Designing a minibinder against a DUF4160 domain-containing protein

The target, a DUF4160 domain-containing protein from Betaproteobacteria: MDSAIYRFKGFRIALFYGDHPPPHVHLLGPGVKVLIEVESAKVKGRCDPKTLAEARAWIAAHQAEVMEIWQQRGAKR

The starting 74-residue minibinder: SRAFLRAILALAARGNEETAFNEVVDFAESLNQQIIALEERLRTAGGGEARRIRRRIRELKEDLEAAHDVRYRL

The two are predicted to dock like this:
Amino acid sequence: MDSAIYRFKGFRIALFYGDHPPPHVHLLGPGVKVLIEVESAKVKGRCDPKTLAEARAWIAAHQAEVMEIWQQRGAKR
Amino acid sequence: SRAFLRAILALAARGNEETAFNEVVDFAESLNQQIIALEERLRTAGGGEARRIRRRIRELKEDLEAAHDVRYRL
Repeated sequence: MDSAIYRFKGFRIALFYGDHPPPHVHLLGPGVKVLIEVESAKVKGRCDPKTLAEARAWIAAHQAEVMEIWQQRGAKR
Repeated sequence: SRAFLRAILALAARGNEETAFNEVVDFAESLNQQIIALEERLRTAGGGEARRIRRRIRELKEDLEAAHDVRYRL
């Protein structure tokens, strides 16, 4: 088991224990370290637009699942 | 770990904000993966080993919280 909840094309979407609200994930990979807010899709960091669009689309399609994992890992601290 | 996080903050203060952000995120991911590995070991650990693992997890979570605070400032 690792931090990644989804992998595509050498990138990963990861959730960390005890992170700051609002609920967000990390898009990580070669040259990419980006924060993506789960509900607003707001982005912090630089990323190729096609790679970012794929990550945002996946998050939007799986928003309920991602929010559940966030609550289990992050919300308590 | 506090020394490393202070070094990251110093890096950002000197104008290397992107590098500092990337380094603290890498550090946080490393800590997070260590916690996950220890949680898995804890499932089958007992007695003194379990107590040592729980203590290590607590220490890692404290370091991870500090890393998140540094990242949040950047």

The binder's second and third helices lie across target strands carrying Arg12, Lys33, Leu35 and Lys44, and a loop including Phe16 through His20. All structures and outcomes here are computed, so every binding verdict is a prediction. Mutations are always in the binder, and each design is built on and compared with the running best, initially the starting sequence.

Asn22Tyr + Asn32Pro is predicted to bind worse. In helix 2, Asn22 rests against target Lys33, whereas tyrosine only grazes the surface. Proline loses Asn32's hydrogen bonds to target Ser3 and the Tyr17 backbone, and may distort the helix. The binder also shifts position.

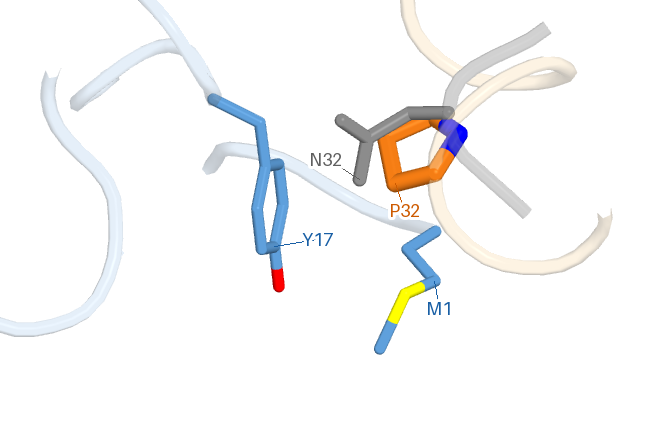
Asn32Pro near target Met1 and Tyr17, with the old binder overlaid on the new pose (old side chain gray, new orange, target blue). In every panel, a dashed line is a polar contact in that particular model; the text counts only contacts that most of the models share.

Lys61Val + Leu64Phe is expected to reduce affinity sharply. Both original helix 3 residues pack against target Tyr17. The mutant has no reliable docked position, so contacts cannot explain the loss.

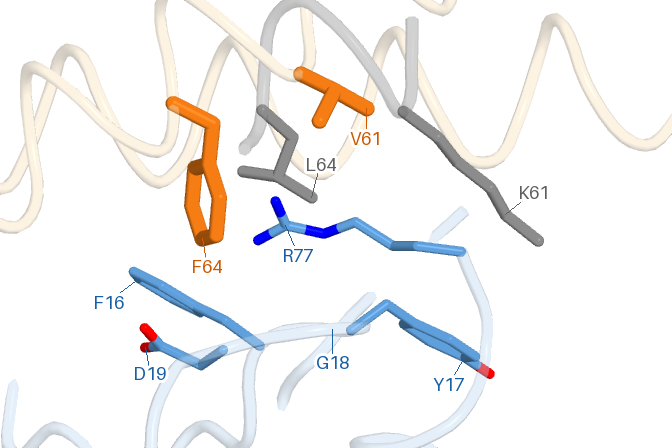
Leu64Phe and Lys61Val with target Phe16 through Asp19 and Arg77.

With His68Asn + Arg71Lys, predicted affinity is much lower. In helix 3, asparagine keeps the hydrogen bond to the target Tyr17 backbone but loses histidine's Phe16 packing and Asp19 hydrogen bond. Lysine retains the salt bridge to target Asp19 and adds hydrogen bonds to His24 and His26, making the missing ring the likelier problem.

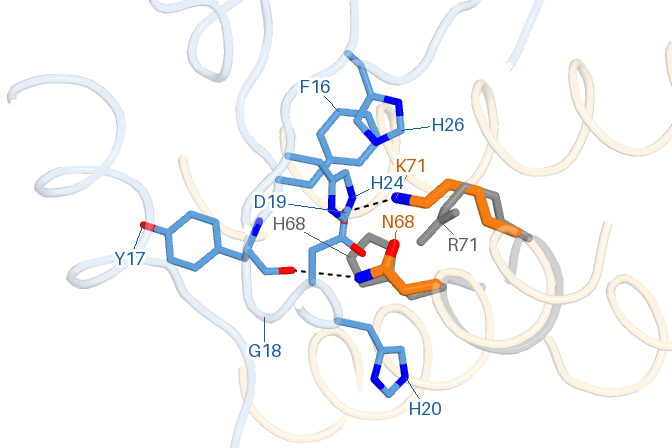
Arg71Lys and His68Asn with target Phe16 through His20, His24 and His26.

Asp26Val + Glu39Lys leaves predicted affinity about the same. In helix 2, valine gives up a salt bridge to target Lys33 but still lies against it, while Lys39 makes fuller contact with target Tyr17. The effects may cancel or both be small, and neither mutation is kept.

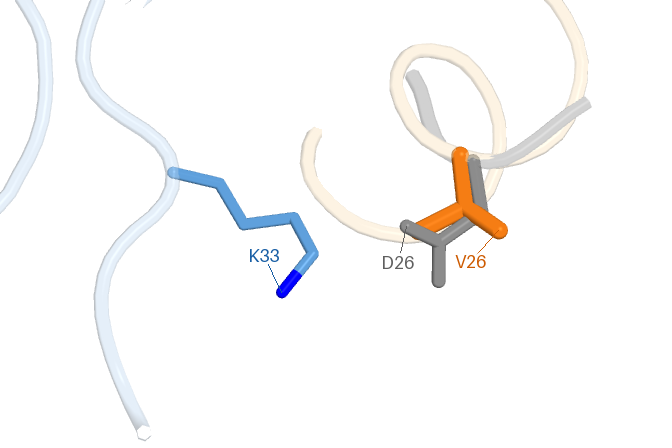
Asp26Val beside target Lys33.

Ile35Trp + Arg71Ile is predicted to destabilize the complex greatly. Tryptophan in helix 2 extends the contact with target Tyr17 to Gly18, while isoleucine still touches target Leu35 but cannot pair with Asp19. The binder moves, and either the added bulk or the lost charge could be responsible.

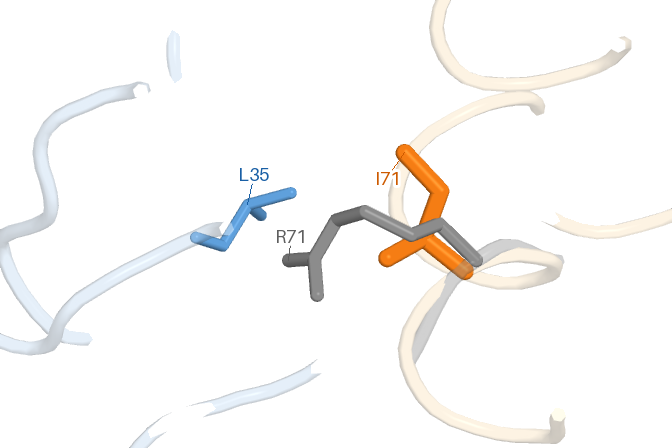
Arg71Ile beside target Leu35, with the old binder overlaid on the new pose.

His68Asn + Tyr72Arg is predicted to impair binding severely. Asn68 only brushes the target loop that histidine grips, whereas Arg72 preserves packing against target His20 and adds a hydrogen bond to it. Suspicion again falls on the smaller side chain at 68.

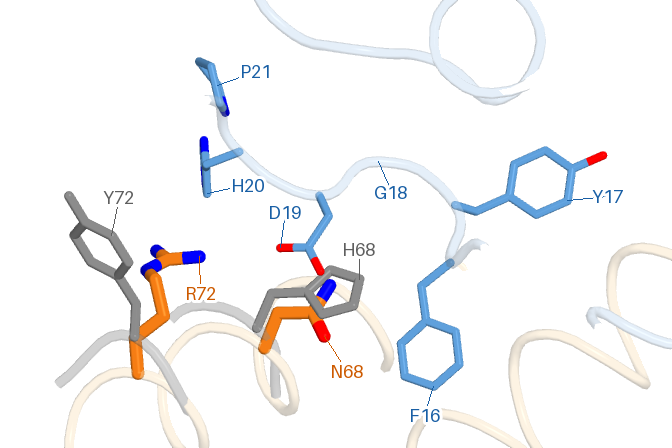
His68Asn and Tyr72Arg along target Phe16 through Pro21.

Phe21Trp + Asn22Phe + Tyr72Arg is expected to enhance affinity. In helix 2, tryptophan keeps the packing against target Leu35 and Lys44 and hydrogen bonds to the Lys33 backbone, something a phenylalanine ring has no NH for. Phe22 covers target Gly31, Val32 and Lys33, where asparagine reaches only Lys33, and Arg72 again bonds to target His20. Any of the three may contribute, and all carry forward in the new running best.

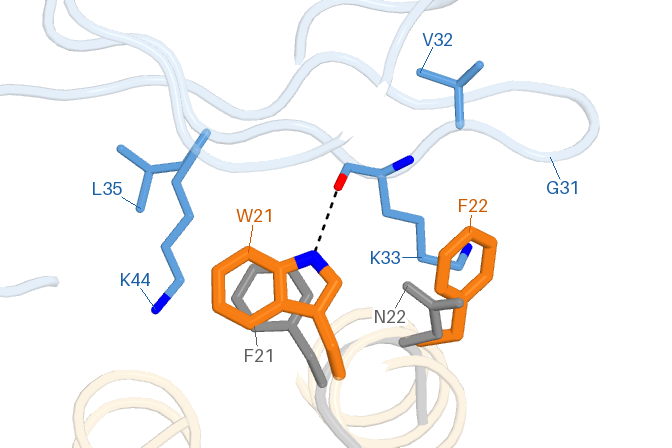
Phe21Trp and Asn22Phe with target Gly31, Val32, Lys33, Leu35 and Lys44.

Asp26Glu + His68Arg is predicted to bind far worse. The originals hold target Lys33 and the Phe16 loop respectively, but the mutant cannot be placed with confidence. Since glutamate preserves the charge, swapping a ring for flexible arginine is the more plausible cause.

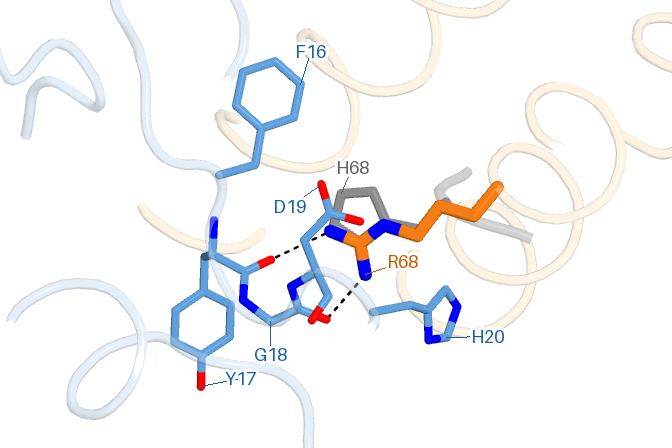
His68Arg with target Phe16 through His20.

For Phe22Val + Glu40Gln + Glu65Asp, predicted affinity is lower. Valine reaches target Lys33 but leaves Gly31 and Val32 uncovered, which probably accounts for the drop. Binder position 40 hardly meets target Met1 either way, and Asp65 in helix 3 picks up a contact with target Lys76.

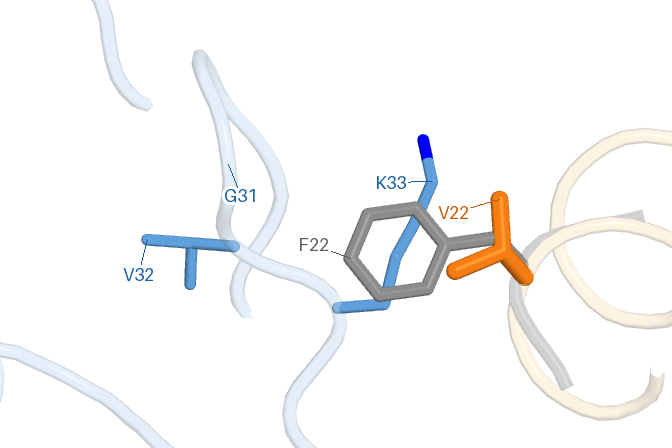
Phe22Val beside target Gly31, Val32 and Lys33.

Glu29Leu + Glu65Asp is expected to reduce affinity substantially. Leucine in helix 2 packs against target Phe16 and Leu28 but forfeits glutamate's salt bridge to Arg12, and binder Trp21 loses its hydrogen bond. A new salt bridge from Asp65 to target Lys76 apparently cannot compensate.

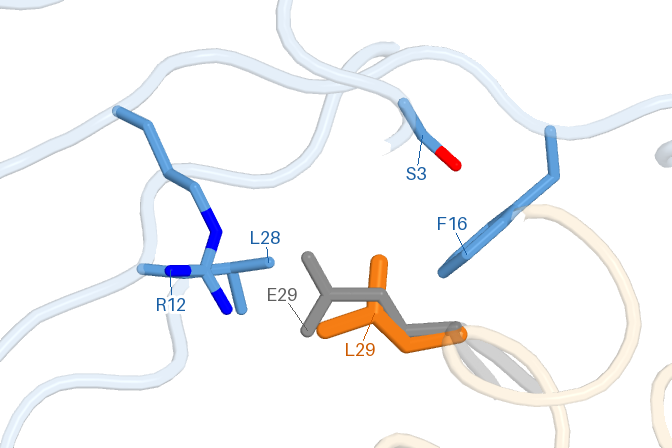
Glu29Leu among target Ser3, Arg12, Phe16 and Leu28.

Ala28Ile + His68Tyr is predicted to stabilize the complex. Isoleucine in helix 2 offers target Phe16 a larger nonpolar surface than alanine. Tyrosine keeps the bond to the target Tyr17 backbone and extends the packing from Phe16 and Asp19 to Gly18 and His20. Fuller coverage of this loop seems to outweigh a few contacts lost elsewhere, though the two contributions cannot be separated. Both join the running best.

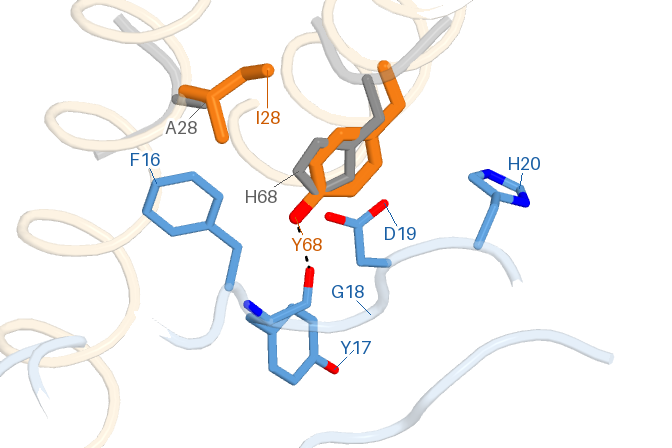
His68Tyr and Ala28Ile with target Phe16 through His20.

Phe22Lys + Asp26Gln is predicted to bind much worse. It removes the ring lying over target Gly31 through Lys33 and the acid paired with Lys33. Placing lysine near lysine may add repulsion, but without a dependable model of the complex that remains a guess.

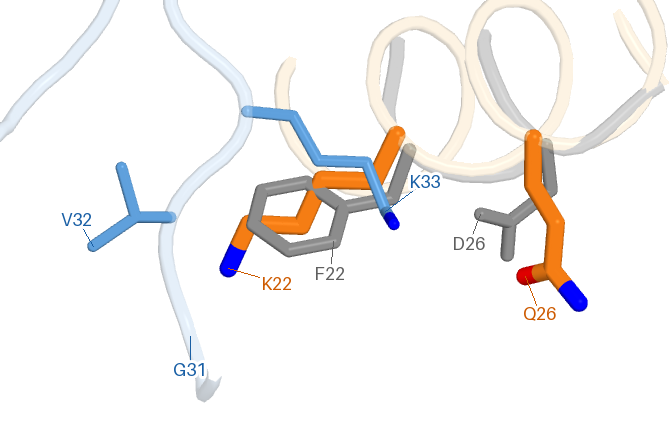
Phe22Lys and Asp26Gln overlaid on the earlier pose, with target Gly31, Val32 and Lys33.

After Phe22Ile + Glu29Lys, predicted affinity is far lower. Isoleucine contacts only target Lys33, as valine does. Lys29 still leans on target Phe16 but puts a positive charge beside Arg12, replacing a salt bridge with likely repulsion.

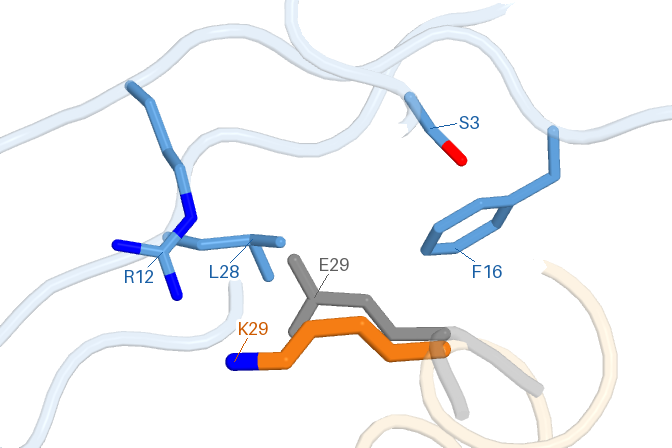
Glu29Lys among target Ser3, Arg12, Phe16 and Leu28.

Val25Thr + Tyr68Asn + Arg71Leu is predicted to destabilize the complex markedly. Threonine in helix 2 keeps contact with target Lys33 but loses His26. Asn68 trades broad loop packing for a hydrogen bond to the target Gly18 backbone, and leucine cannot reproduce arginine's polar links to target Asp19 and His24. All three losses could matter.

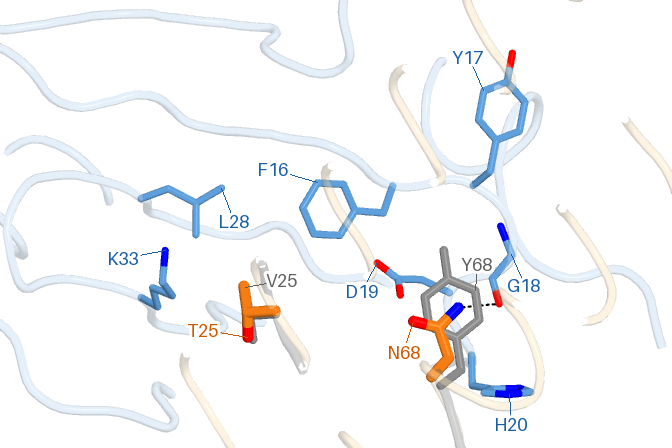
Tyr68Asn and Val25Thr with target Phe16 through His20, Leu28 and Lys33.

Glu65Pro + Arg71Ser is predicted to impair binding. Proline drops glutamate's links to target His20 and Lys76 and may strain helix 3. Serine, short and uncharged, gives up target Asp19, His24 and His26, bonding only through its backbone to Lys44.

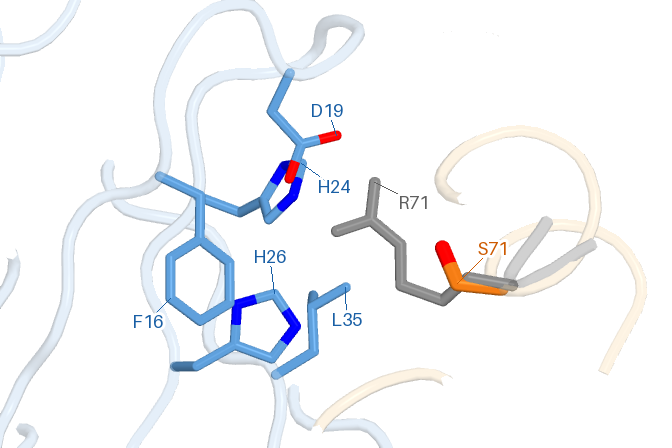
Arg71Ser with target Phe16, Asp19, His24, His26 and Leu35.

Asp26Tyr + Arg71Lys is expected to reduce affinity greatly. Tyrosine loses the salt bridge to target Lys33 and scarcely reaches it, while Lys71 engages target Asp19, His24 and His26. Since the Asp26Val design loses the same bridge with little net effect, tyrosine's bulk or poor packing may be the trouble.

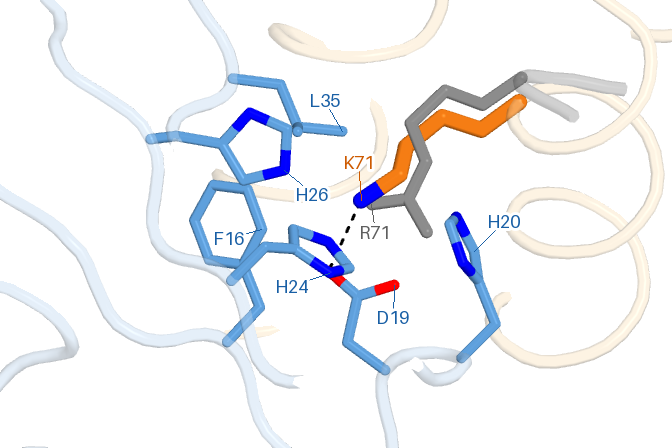
Arg71Lys with target Phe16, Asp19, His20, His24, His26 and Leu35.

Lys61Gln + Arg71Lys is predicted to improve binding. Glutamine lets go of target Tyr17. Lys71 keeps arginine's links to target Asp19 and His24 and adds a hydrogen bond to His26, suggesting that its compact charged tip suits this polar cluster. Binder Trp21 also gains packing against target His26. Neither mutation is tested alone, but the earlier losses with Lys71 now look attributable to its partner mutations. This becomes the running best.

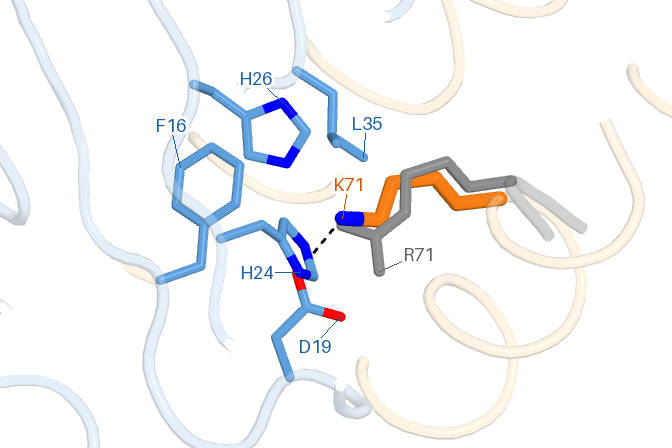
Arg71Lys with target Phe16, Asp19, His24, His26 and Leu35.

Phe22Asn + Asp26Trp + Lys71Ile is predicted to bind far worse. It removes the ring over target Gly31 and Val32 and the charges paired with target Lys33 and Asp19. No trustworthy bound arrangement emerges, so the damage cannot be apportioned.

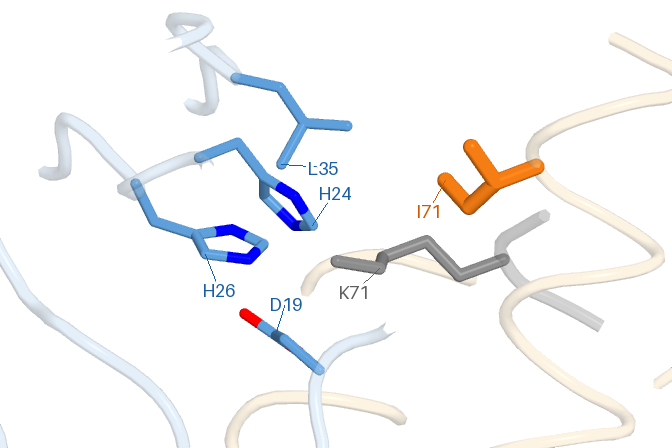
Lys71Ile with target Asp19, His24, His26 and Leu35.

The best design overall carries Phe21Trp + Asn22Phe + Ala28Ile + Lys61Gln + His68Tyr + Arg71Lys + Tyr72Arg. Its interface is confidently modeled, and its predicted affinity is much higher than the starting design's.

Its sequence: SRAFLRAILALAARGNEETAWFEVVDFIESLNQQIIALEERLRTAGGGEARRIRRRIRELQEDLEAAYDVKRRL

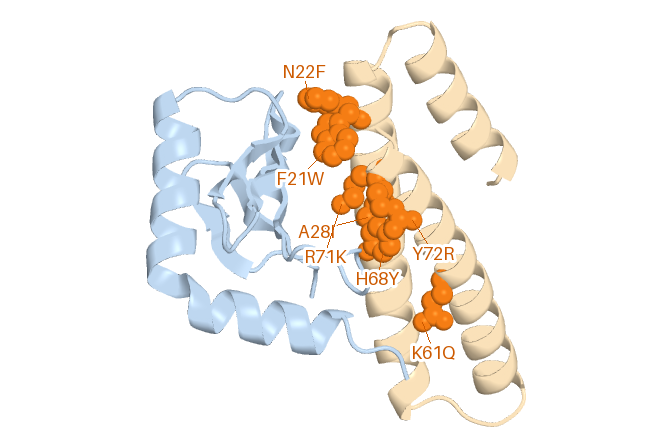
The final complex, with the target pale blue, the binder pale orange and mutated side chains as orange spheres.

On binder helix 2, the predictions favor tryptophan at 21 and phenylalanine at 22 to cover the region around target Lys33, and glutamate at 29 to pair with target Arg12. They go with nonpolar side chains at 25 and 28 against target Phe16, and asparagine at 32 bonded to the target Tyr17 backbone. On helix 3, they favor tyrosine at 68 across the target's Phe16 loop, a positive charge at 71, preferably lysine, for target Asp19, His24 and His26, and arginine at 72 for target His20.

Because the mutations come in groups, the cautions are inferences. The predictions disfavor smaller or charged residues at binder position 22, bulky aromatics at 26, losing the acid at 29, losing the ring at 68, neutralizing 71, and proline within either interface helix.